# Side-chain recognition between a nanobody and a Priestia protein

The target, a peptidoglycan-binding domain-containing protein from Priestia (possibly a single domain of it): MLIKYGDRGNQVQLIQRMLIHLGYSLFGGADGIFGSSTLKAVEAFQQALYLQVDGLVGPKTLEKLYIKFNKTMF

The starting nanobody (VHH): QVQLVESGGGLVQAGGSLRLSCAASRRISNSLADAWFRQAPGKEREFVAKILGLINRTTYGDSVKGRFTISRDNAEYLVYLQMDSLKPEDTAVYYCAARVFRASRSSGEIEVYWGQGTQVTVSS

Modelled complex:
């Protein structure tokens, strides 16, 4: 799965809510539209987690996001 | 508030199958994780299965691995538990649960919601 600039929908909204929870600023909040604010937040997250800073939400970025939310939530 | 409602429970003979469904009273298409638990009388609640929606990763309890399958319907906000090769030891009340961001909060608060449970009884 790859989520990127220009995508929209419920998966985008969930990623946005995860980023907001982690303290990243998103203009317009979790609106479900992967725009410039979301791109910047993803890039900042990737940089902070020593990932490739490509603005693309792929498997490695998603794994790091879930790690921040304790993947043993249940 | 989100309410989860399980359905599909009932009485089934050993070796049979059931499919449980979990529906939400409000849209929860943005859940972080969904899970099934079960509790037999006099026993502690036992983890059955979970699914992480964005990465589609499933995890199962040892006692049900290979017999049960958790899945999600992205379009309808439904979570399923397919239970095959049922045993009398699977007799329990089955609960669905979800970890969900509160939709009304920009700070991304996360809550856990539980269903009321559905009875599954497996006879010999």
């Amino acid at each position: 799965m790859l989520i990127k600039y220009g995508d929209r929908g419920n998966q985008v909204q969930l990623i946005q809510r995860m980023l907001i929870h982690l303290g990243y600023s998103l203009f317009g909040g979790a609106d479900g539209i992967f725009g410039s604010s979301t791109l910047k937040a993803v890039e900042a997250f990737q940089q902070a987690l020593y990932l490739q800073v490509d603005g693309l939400v792929g498997p490695k970025t998603l794994e790091k996001l879930y790690i921040k939310f304790n993947k043993t939530m249940f | 508030q989100v309410q989860l409602v399980e359905s599909g429970g009932g009485l089934v003979q050993a070796g049979g199958s059931l499919r449980l469904s979990c529906a939400a009273s409000r849209r929860i298409s943005n859940s972080l994780a969904d899970a099934w638990f079960r509790q037999a009388p006099g026993k502690e609640r036992e983890f059955v299965a979970k699914i992480l929606g964005l990465i589609n990763r499933t995890t199962y309890g040892d006692s049900v691995k290979g017999r049960f399958t958790i899945s999600r319907d992205n379009a309808e906000y439904l979570v399923y538990l397919q239970m095959d090769s049922l045993k009398p030891e699977d007799t329990a009340v089955y609960y669905c649960a979800a970890r969900v961001f509160r939709a009304s909060r920009s700070s991304g608060e996360i809550e856990v919601y539980w269903g009321q449970g559905t009875q599954v009884t497996v006879s010999s």

The site is largely helical. Target residues L14, M18, L62, Y66 and F69 form a hydrophobic surface bordered by the polar N10, Q11, R17, H21 and E63, while M73 and F74 lie in a loop at the end of the chain. All three CDRs of the binder reach the site. Numbering runs sequentially along each chain and follows no antibody scheme.

All structures and binding effects described here are computed, not measured. Each mutant carries one change to the binder and is compared with the incumbent, the best design up to that point.

## 1. R102S

R102, in the binder's CDR3, hydrogen-bonds through its backbone to target R17. For binding to the target, R102S is predicted to be inconsequential, and the starting design stays. Serine keeps the bond, although binder F101 loses contact with target H21. A main-chain interaction probably has little need of the arginine side chain.

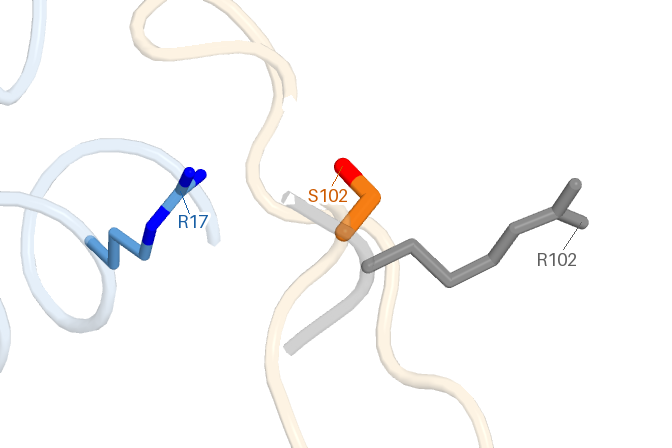
R102S beside target R17, with the old side chain in gray, the new one in orange and the target in blue. These views use one predicted model apiece and draw its polar contacts as dashes; some don't hold up in repeat predictions, and the text doesn't count them.

## 2. I55L

I55, in CDR2, rests against target L62 and Y66. The takeaway for I55L is that predicted binding improves, and the mutant becomes the incumbent. Leucine keeps those contacts and adds target E63, while binder R99 loses touch with target M73. Moving the branch away from the backbone probably lets the side chain settle better against this helix.

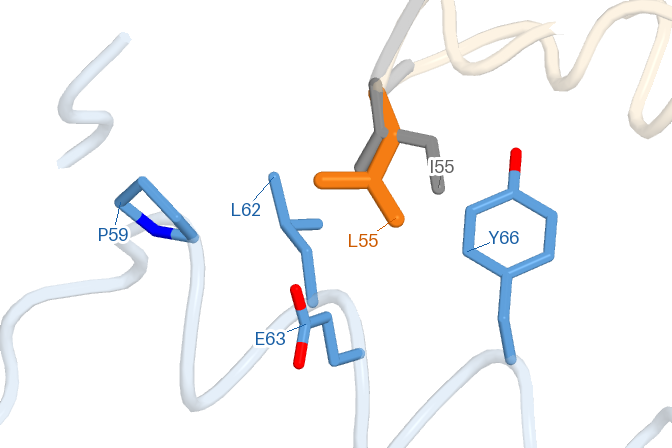
I55L with target P59, L62, E63 and Y66.

## 3. R102Y

Binder R102, with its backbone bond to target R17, now becomes tyrosine. The R102Y mutant is expected to associate less readily than the incumbent and is dropped. Y102 makes no steady contact with the target, though binder R99 regains target M73. Since serine preserved the bond, the bulky ring may be disturbing the loop geometry that supports it.

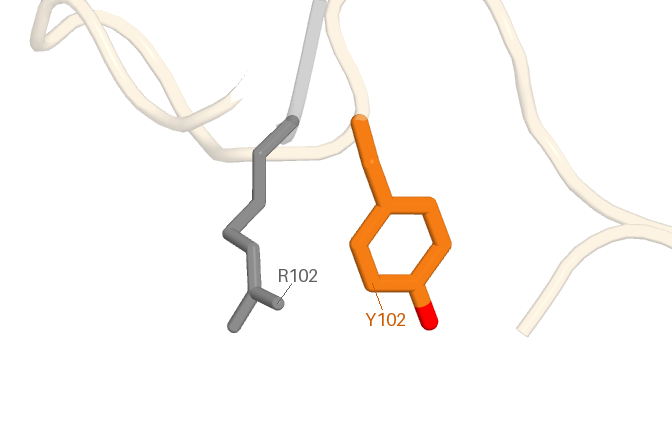
R102Y, with no target residue close enough to be drawn.

## 4. F101R

F101, in CDR3, lies among target L14, R17, M18, H21 and F69. F101R renders the binder far less potent in the prediction and is discarded. No reliable bound arrangement emerges, so new contacts cannot be described. A positive charge is likely to be costly in a mostly hydrophobic pocket that already has R17 at its edge.

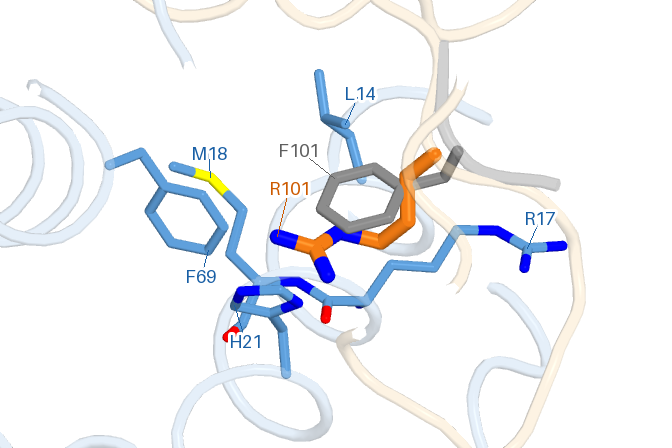
F101R overlaid on the earlier design's pose, with target L14, R17, M18, H21 and F69.

## 5. L55M

The binder's L55 touches target L62, E63 and Y66. For modelled binding, L55M makes little difference, so leucine stays. Methionine reaches the same residues. Like leucine, it is hydrophobic and unbranched at the β-carbon, which may be what this position favors.

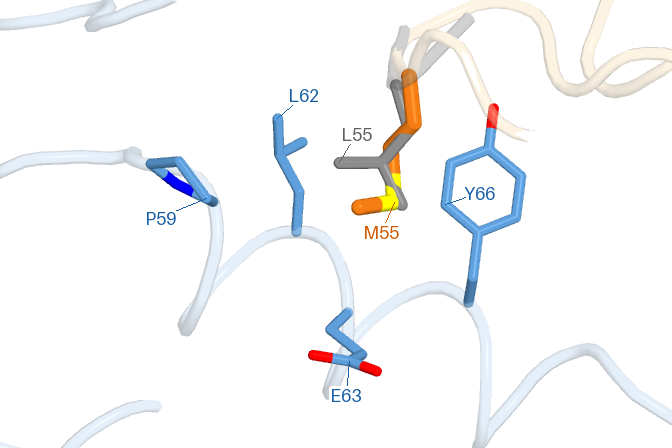
L55M with target P59, L62, E63 and Y66.

## 6. L32Y

L32, in CDR1, nestles against target M18, Y66, F69 and M73, and its backbone hydrogen-bonds to Y66. With L32Y, predicted binding deteriorates, and leucine is retained. Tyrosine keeps the bond and touches M18 and F69, but no longer packs against Y66 or M73. Scattered gains, including a backbone bond from binder S29 to target N10, apparently do not offset the poorer fit of a long, polar-tipped ring.

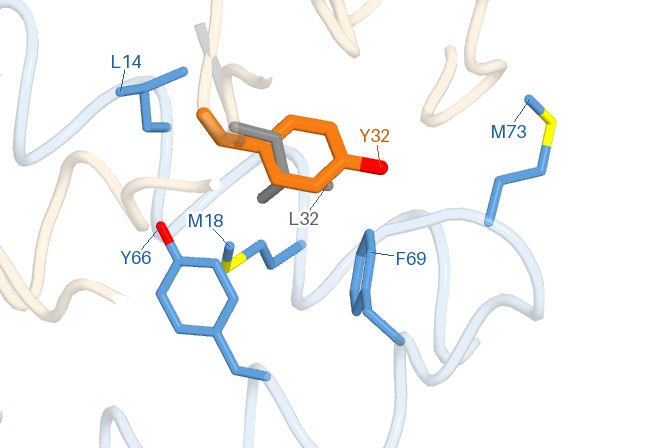
L32Y with target L14, M18, Y66, F69 and M73.

## 7. F101Y

This change adds a hydroxyl to binder F101, the ring surrounded by target L14, R17, M18, H21 and F69. The F101Y mutant is predicted to associate far less readily than the incumbent and is rejected.

Tyrosine gains a hydrogen bond to the backbone of R17 but loses F69. Binder L32 also parts from target M73, and binder R99 from target T72. Accommodating the hydroxyl probably shifts the ring and its surroundings, and the new bond seems too little to repay the lost packing.

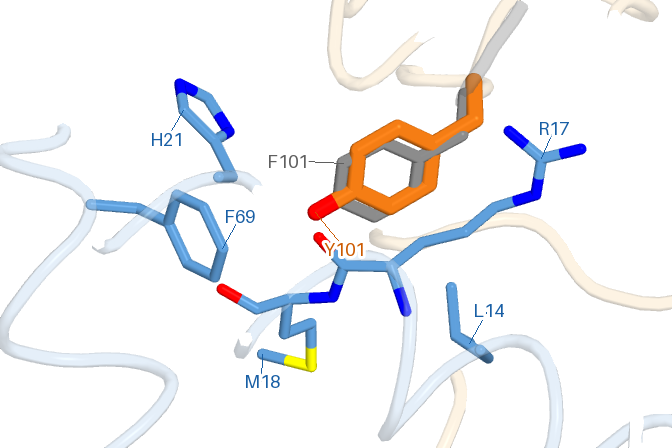
F101Y with target L14, R17, M18, H21 and F69.

## 8. K50F

K50, in CDR2, only grazes target M73 and F74. K50F leaves the binder less potent in the calculation, so lysine stays. Despite its hydrophobic neighbors, the new ring finds no steady target contact. Binder S29, L32 and R99 each gain an interaction, and the contacts do not readily explain the decline.

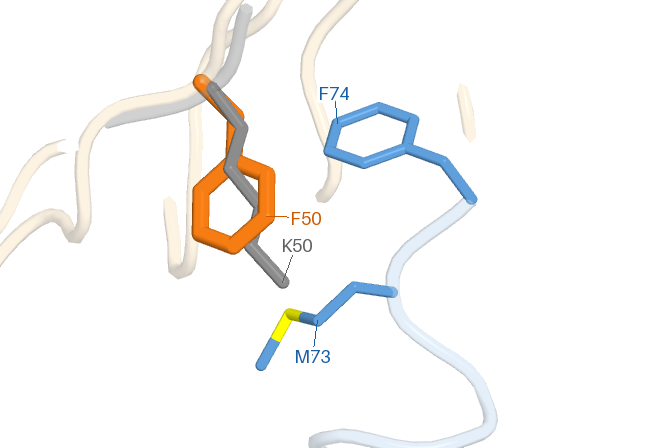
K50F with target M73 and F74.

## 9. R99S

R99, in CDR3, hydrogen-bonds to the backbone of target T72 and lies against T72 and F74. For binding to the target, R99S is computed to be beneficial, and it joins I55L in the incumbent. Serine retains the bond and the F74 contact, while binder I110 now packs against T72. A small polar residue seems to do the essential work with less crowding and less flexibility to give up on binding.

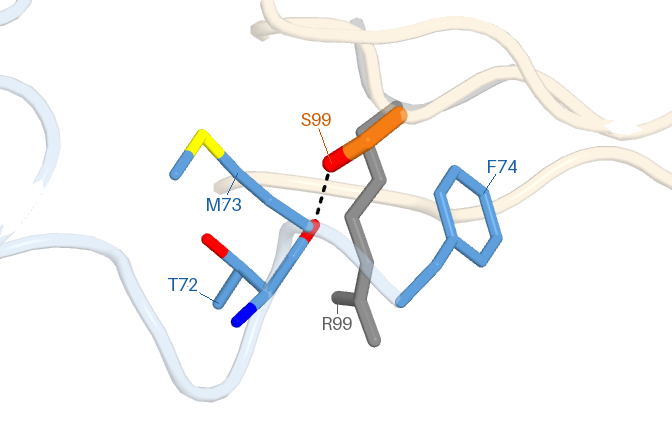
R99S with target T72, M73 and F74.

## 10. R102S

Serine is tried again at binder R102, whose backbone still bonds to target R17, this time alongside R99S. Predicted binding holds steady, and the incumbent is unchanged. The bond survives, and binder I110 picks up target H21. In both backgrounds, the arginine side chain appears dispensable.

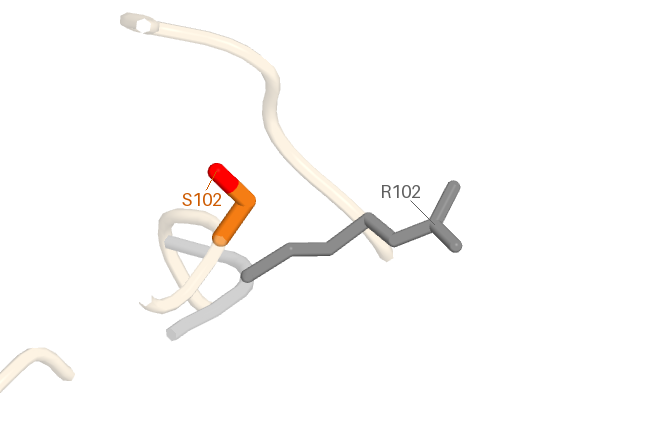
R102S in the newer background, with no target residue near enough to be drawn.

## 11. L54F

L54, in CDR2, fits among target M1, Q11, L14, I15, L62 and Y66, with a backbone hydrogen bond to Y66. The L54F mutant is expected to associate less readily than the incumbent and is set aside.

Phenylalanine keeps all these contacts and adds target I3. However, binder L32 and G53 lose their backbone bonds to Y66, and binder L55 leaves target P59. The larger ring probably gains its reach by displacing neighboring main chain.

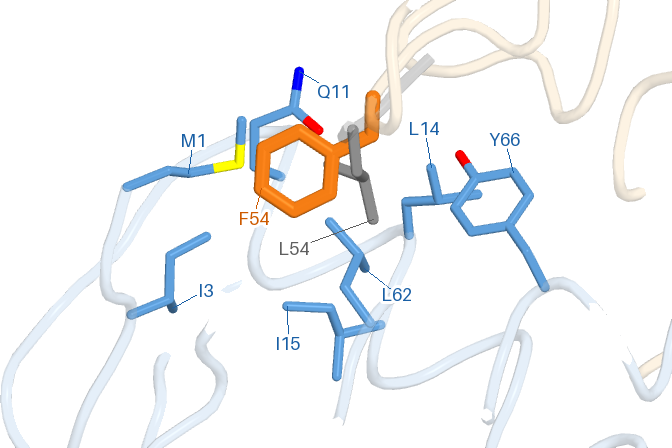
L54F with target M1, I3, Q11, L14, I15, L62 and Y66.

## 12. S107N

S107, in CDR3, brushes target R17 and I20. S107N renders the binder neither more nor less potent in the model and is not adopted. Asparagine makes similarly faint contact, with I20 and H21, and binder L54 loses target I15. The position is probably too peripheral for this polar exchange to matter.

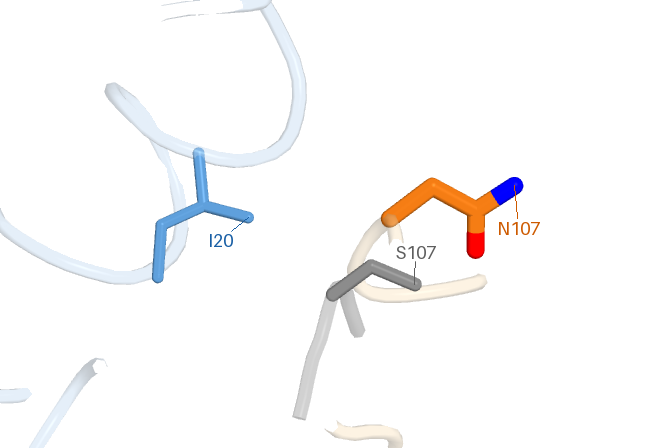
S107N beside target I20.

## 13. A97N

A97, at the base of CDR3, sits against target F74. For predicted binding, A97N is harmful, and alanine stays. Asparagine still touches F74, which gains contact with binder K50 and a hydrogen bond from binder S99 to its backbone. Farther off, binder S29 and L54 lose target N10 and I15, respectively. A larger, polar amide may suit the space beside the aromatic ring less well than a methyl group.

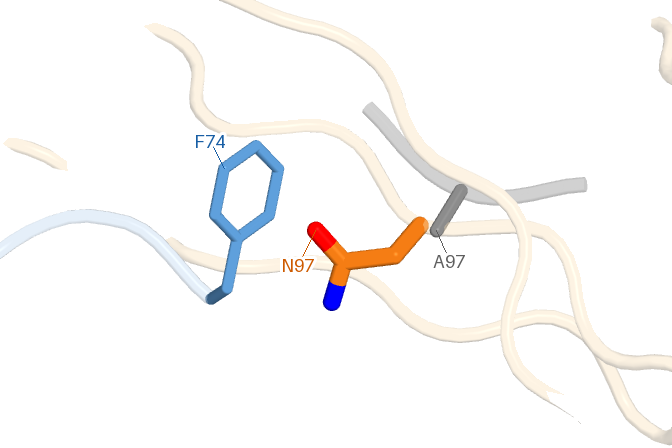
A97N beside target F74.

## 14. A103E

A103, in CDR3, makes only glancing contact with target R17. The takeaway for A103E is that computed binding is essentially unchanged, so the incumbent stands. Glutamate remains at the fringe of R17 and forms no salt bridge. An opposite charge nearby apparently offers little unless the groups are placed to pair.

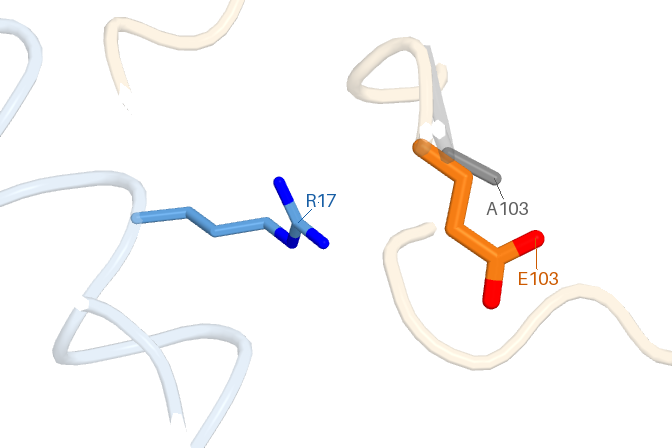
A103E beside target R17.

## 15. V112L

V112, in CDR3, also borders target F74. The V112L mutant is predicted to associate about as readily as the incumbent, and valine is kept. Leucine maintains the contact, while F74 exchanges binder A33 for W114 and binder I110 gains target H21. The extra carbon seems to redistribute the packing without improving it.

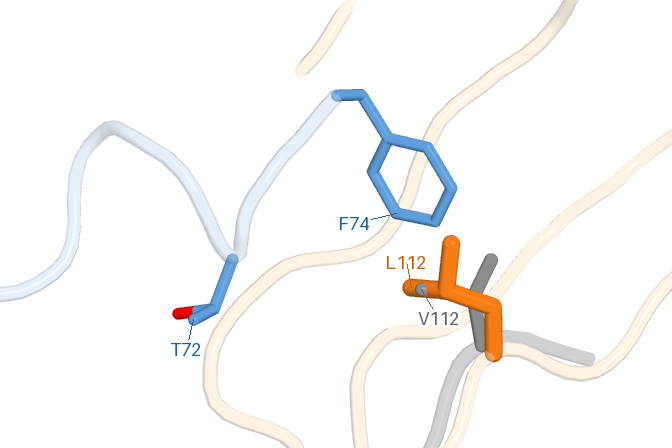
V112L with target T72 and F74.

## 16. N30S

N30, in CDR1, hydrogen-bonds to target Q13 in the incumbent. N30S leaves the binder's predicted potency about where it was and is not carried forward. Serine gives up the bond and touches target L14 instead. The bond may be worth little, or the new contact may compensate for it.

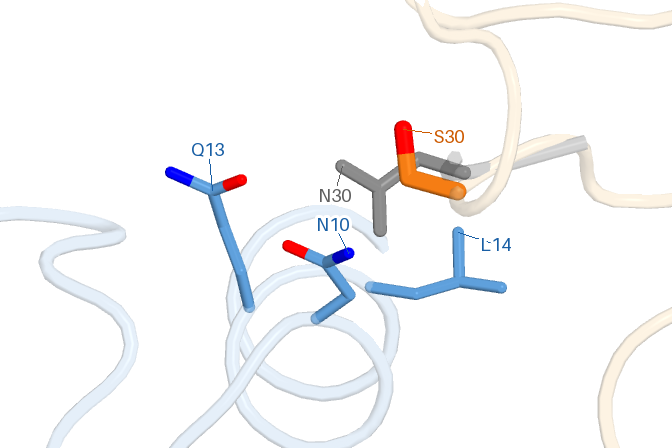
N30S with target N10, Q13 and L14.

## 17. A35K

A35, in CDR1, presents its methyl group to target F74. For binding to the target, A35K is predicted to be severely harmful, and it is discarded. Lysine still touches F74, but binder A97 no longer does, and binder L52 and L54 lose target M73 and I15, respectively. A long, charged side chain probably crowds the hydrophobic recess that receives F74.

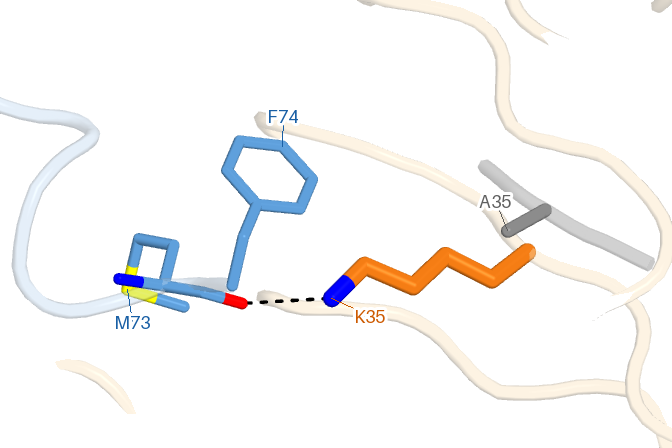
A35K with target M73 and F74.

## 18. F101W

Binder F101 contacts target L14, R17, M18 and F69 in the incumbent. With F101W, modelled binding deteriorates, so phenylalanine remains. Tryptophan gains H21 but loses L14. The backbone bond from binder R102 to R17 disappears, as does some CDR2 packing. The setback is smaller than with arginine or tyrosine, yet the series suggests a pocket sensitive to both polarity and size.

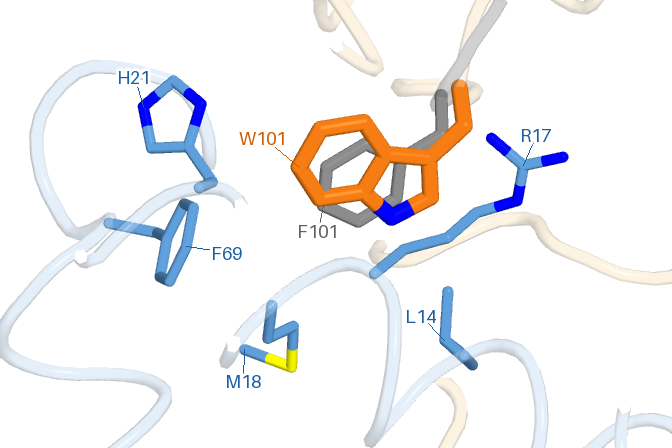
F101W with target L14, R17, M18, H21 and F69.

## 19. N30L

Binder N30, hydrogen-bonded to target Q13, now becomes leucine. The N30L mutant is predicted to associate more readily than the incumbent and replaces it.

Leucine spreads across target N10, Q11 and L14. Binder S29 trades its contact with N10 for a hydrogen bond to target R17, while binder R102 loses its bond to R17 and binder L55 leaves target P59. Serine also reached L14 without a gain, so the benefit probably comes from covering more of the helix with a larger nonpolar group.

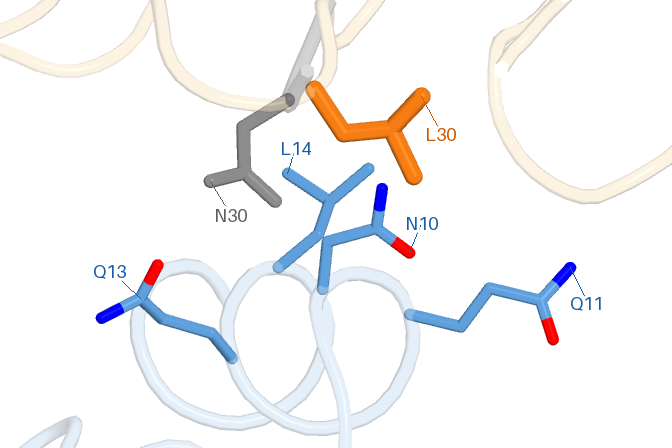
N30L with target N10, Q11, Q13 and L14.

## The resulting design

The best design overall carries N30L/I55L/R99S. It is predicted to bind far better than the starting nanobody, with a confidently modelled interface.

Its sequence: QVQLVESGGGLVQAGGSLRLSCAASRRISLSLADAWFRQAPGKEREFVAKILGLLNRTTYGDSVKGRFTISRDNAEYLVYLQMDSLKPEDTAVYYCAASVFRASRSSGEIEVYWGQGTQVTVSS

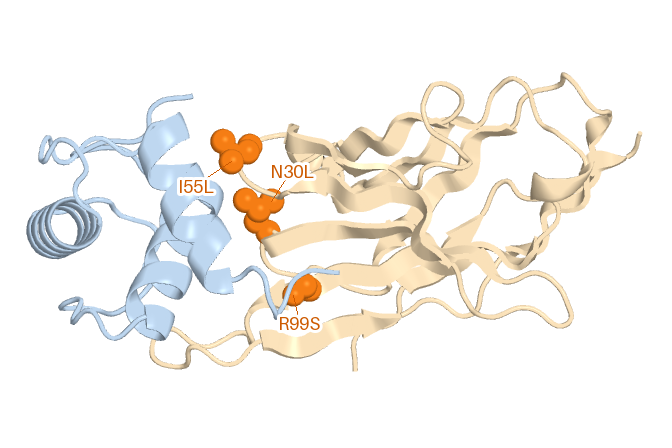
The whole final complex, with the target in pale blue, the binder in pale orange and the side chains changed by N30L/I55L/R99S as orange spheres.

## What the target wants

On the helical surface, the predictions favor closely fitted hydrophobic side chains. Binder position 101 prefers phenylalanine, among target L14, R17, M18, H21 and F69. Positions 32 and 54 prefer leucine to the aromatics tried, alongside backbone hydrogen bonds from binder residues 32, 53 and 54 to target Y66. Leucine at 30 covers the helix around target L14, and leucine or methionine suits 55, next to the salt bridge between binder R57 and target E63.

Around target F74, the models favor a recess lined with small residues: alanine at binder 35 and 97, and serine at 99 to bond with the backbone of target T72. Position 112 accepts valine or leucine, and the peripheral positions 102, 103 and 107 tolerate serine, glutamate and asparagine, respectively, without gain.

The changes to avoid, by these predictions, are charge, a hydroxyl or extra bulk at 101, larger polar or charged residues at 35 and 97, and the aromatic replacements tried at 32, 50, 54 and 102. An added contact or hydrogen bond appears to be of little value when it comes at the expense of the surrounding fit.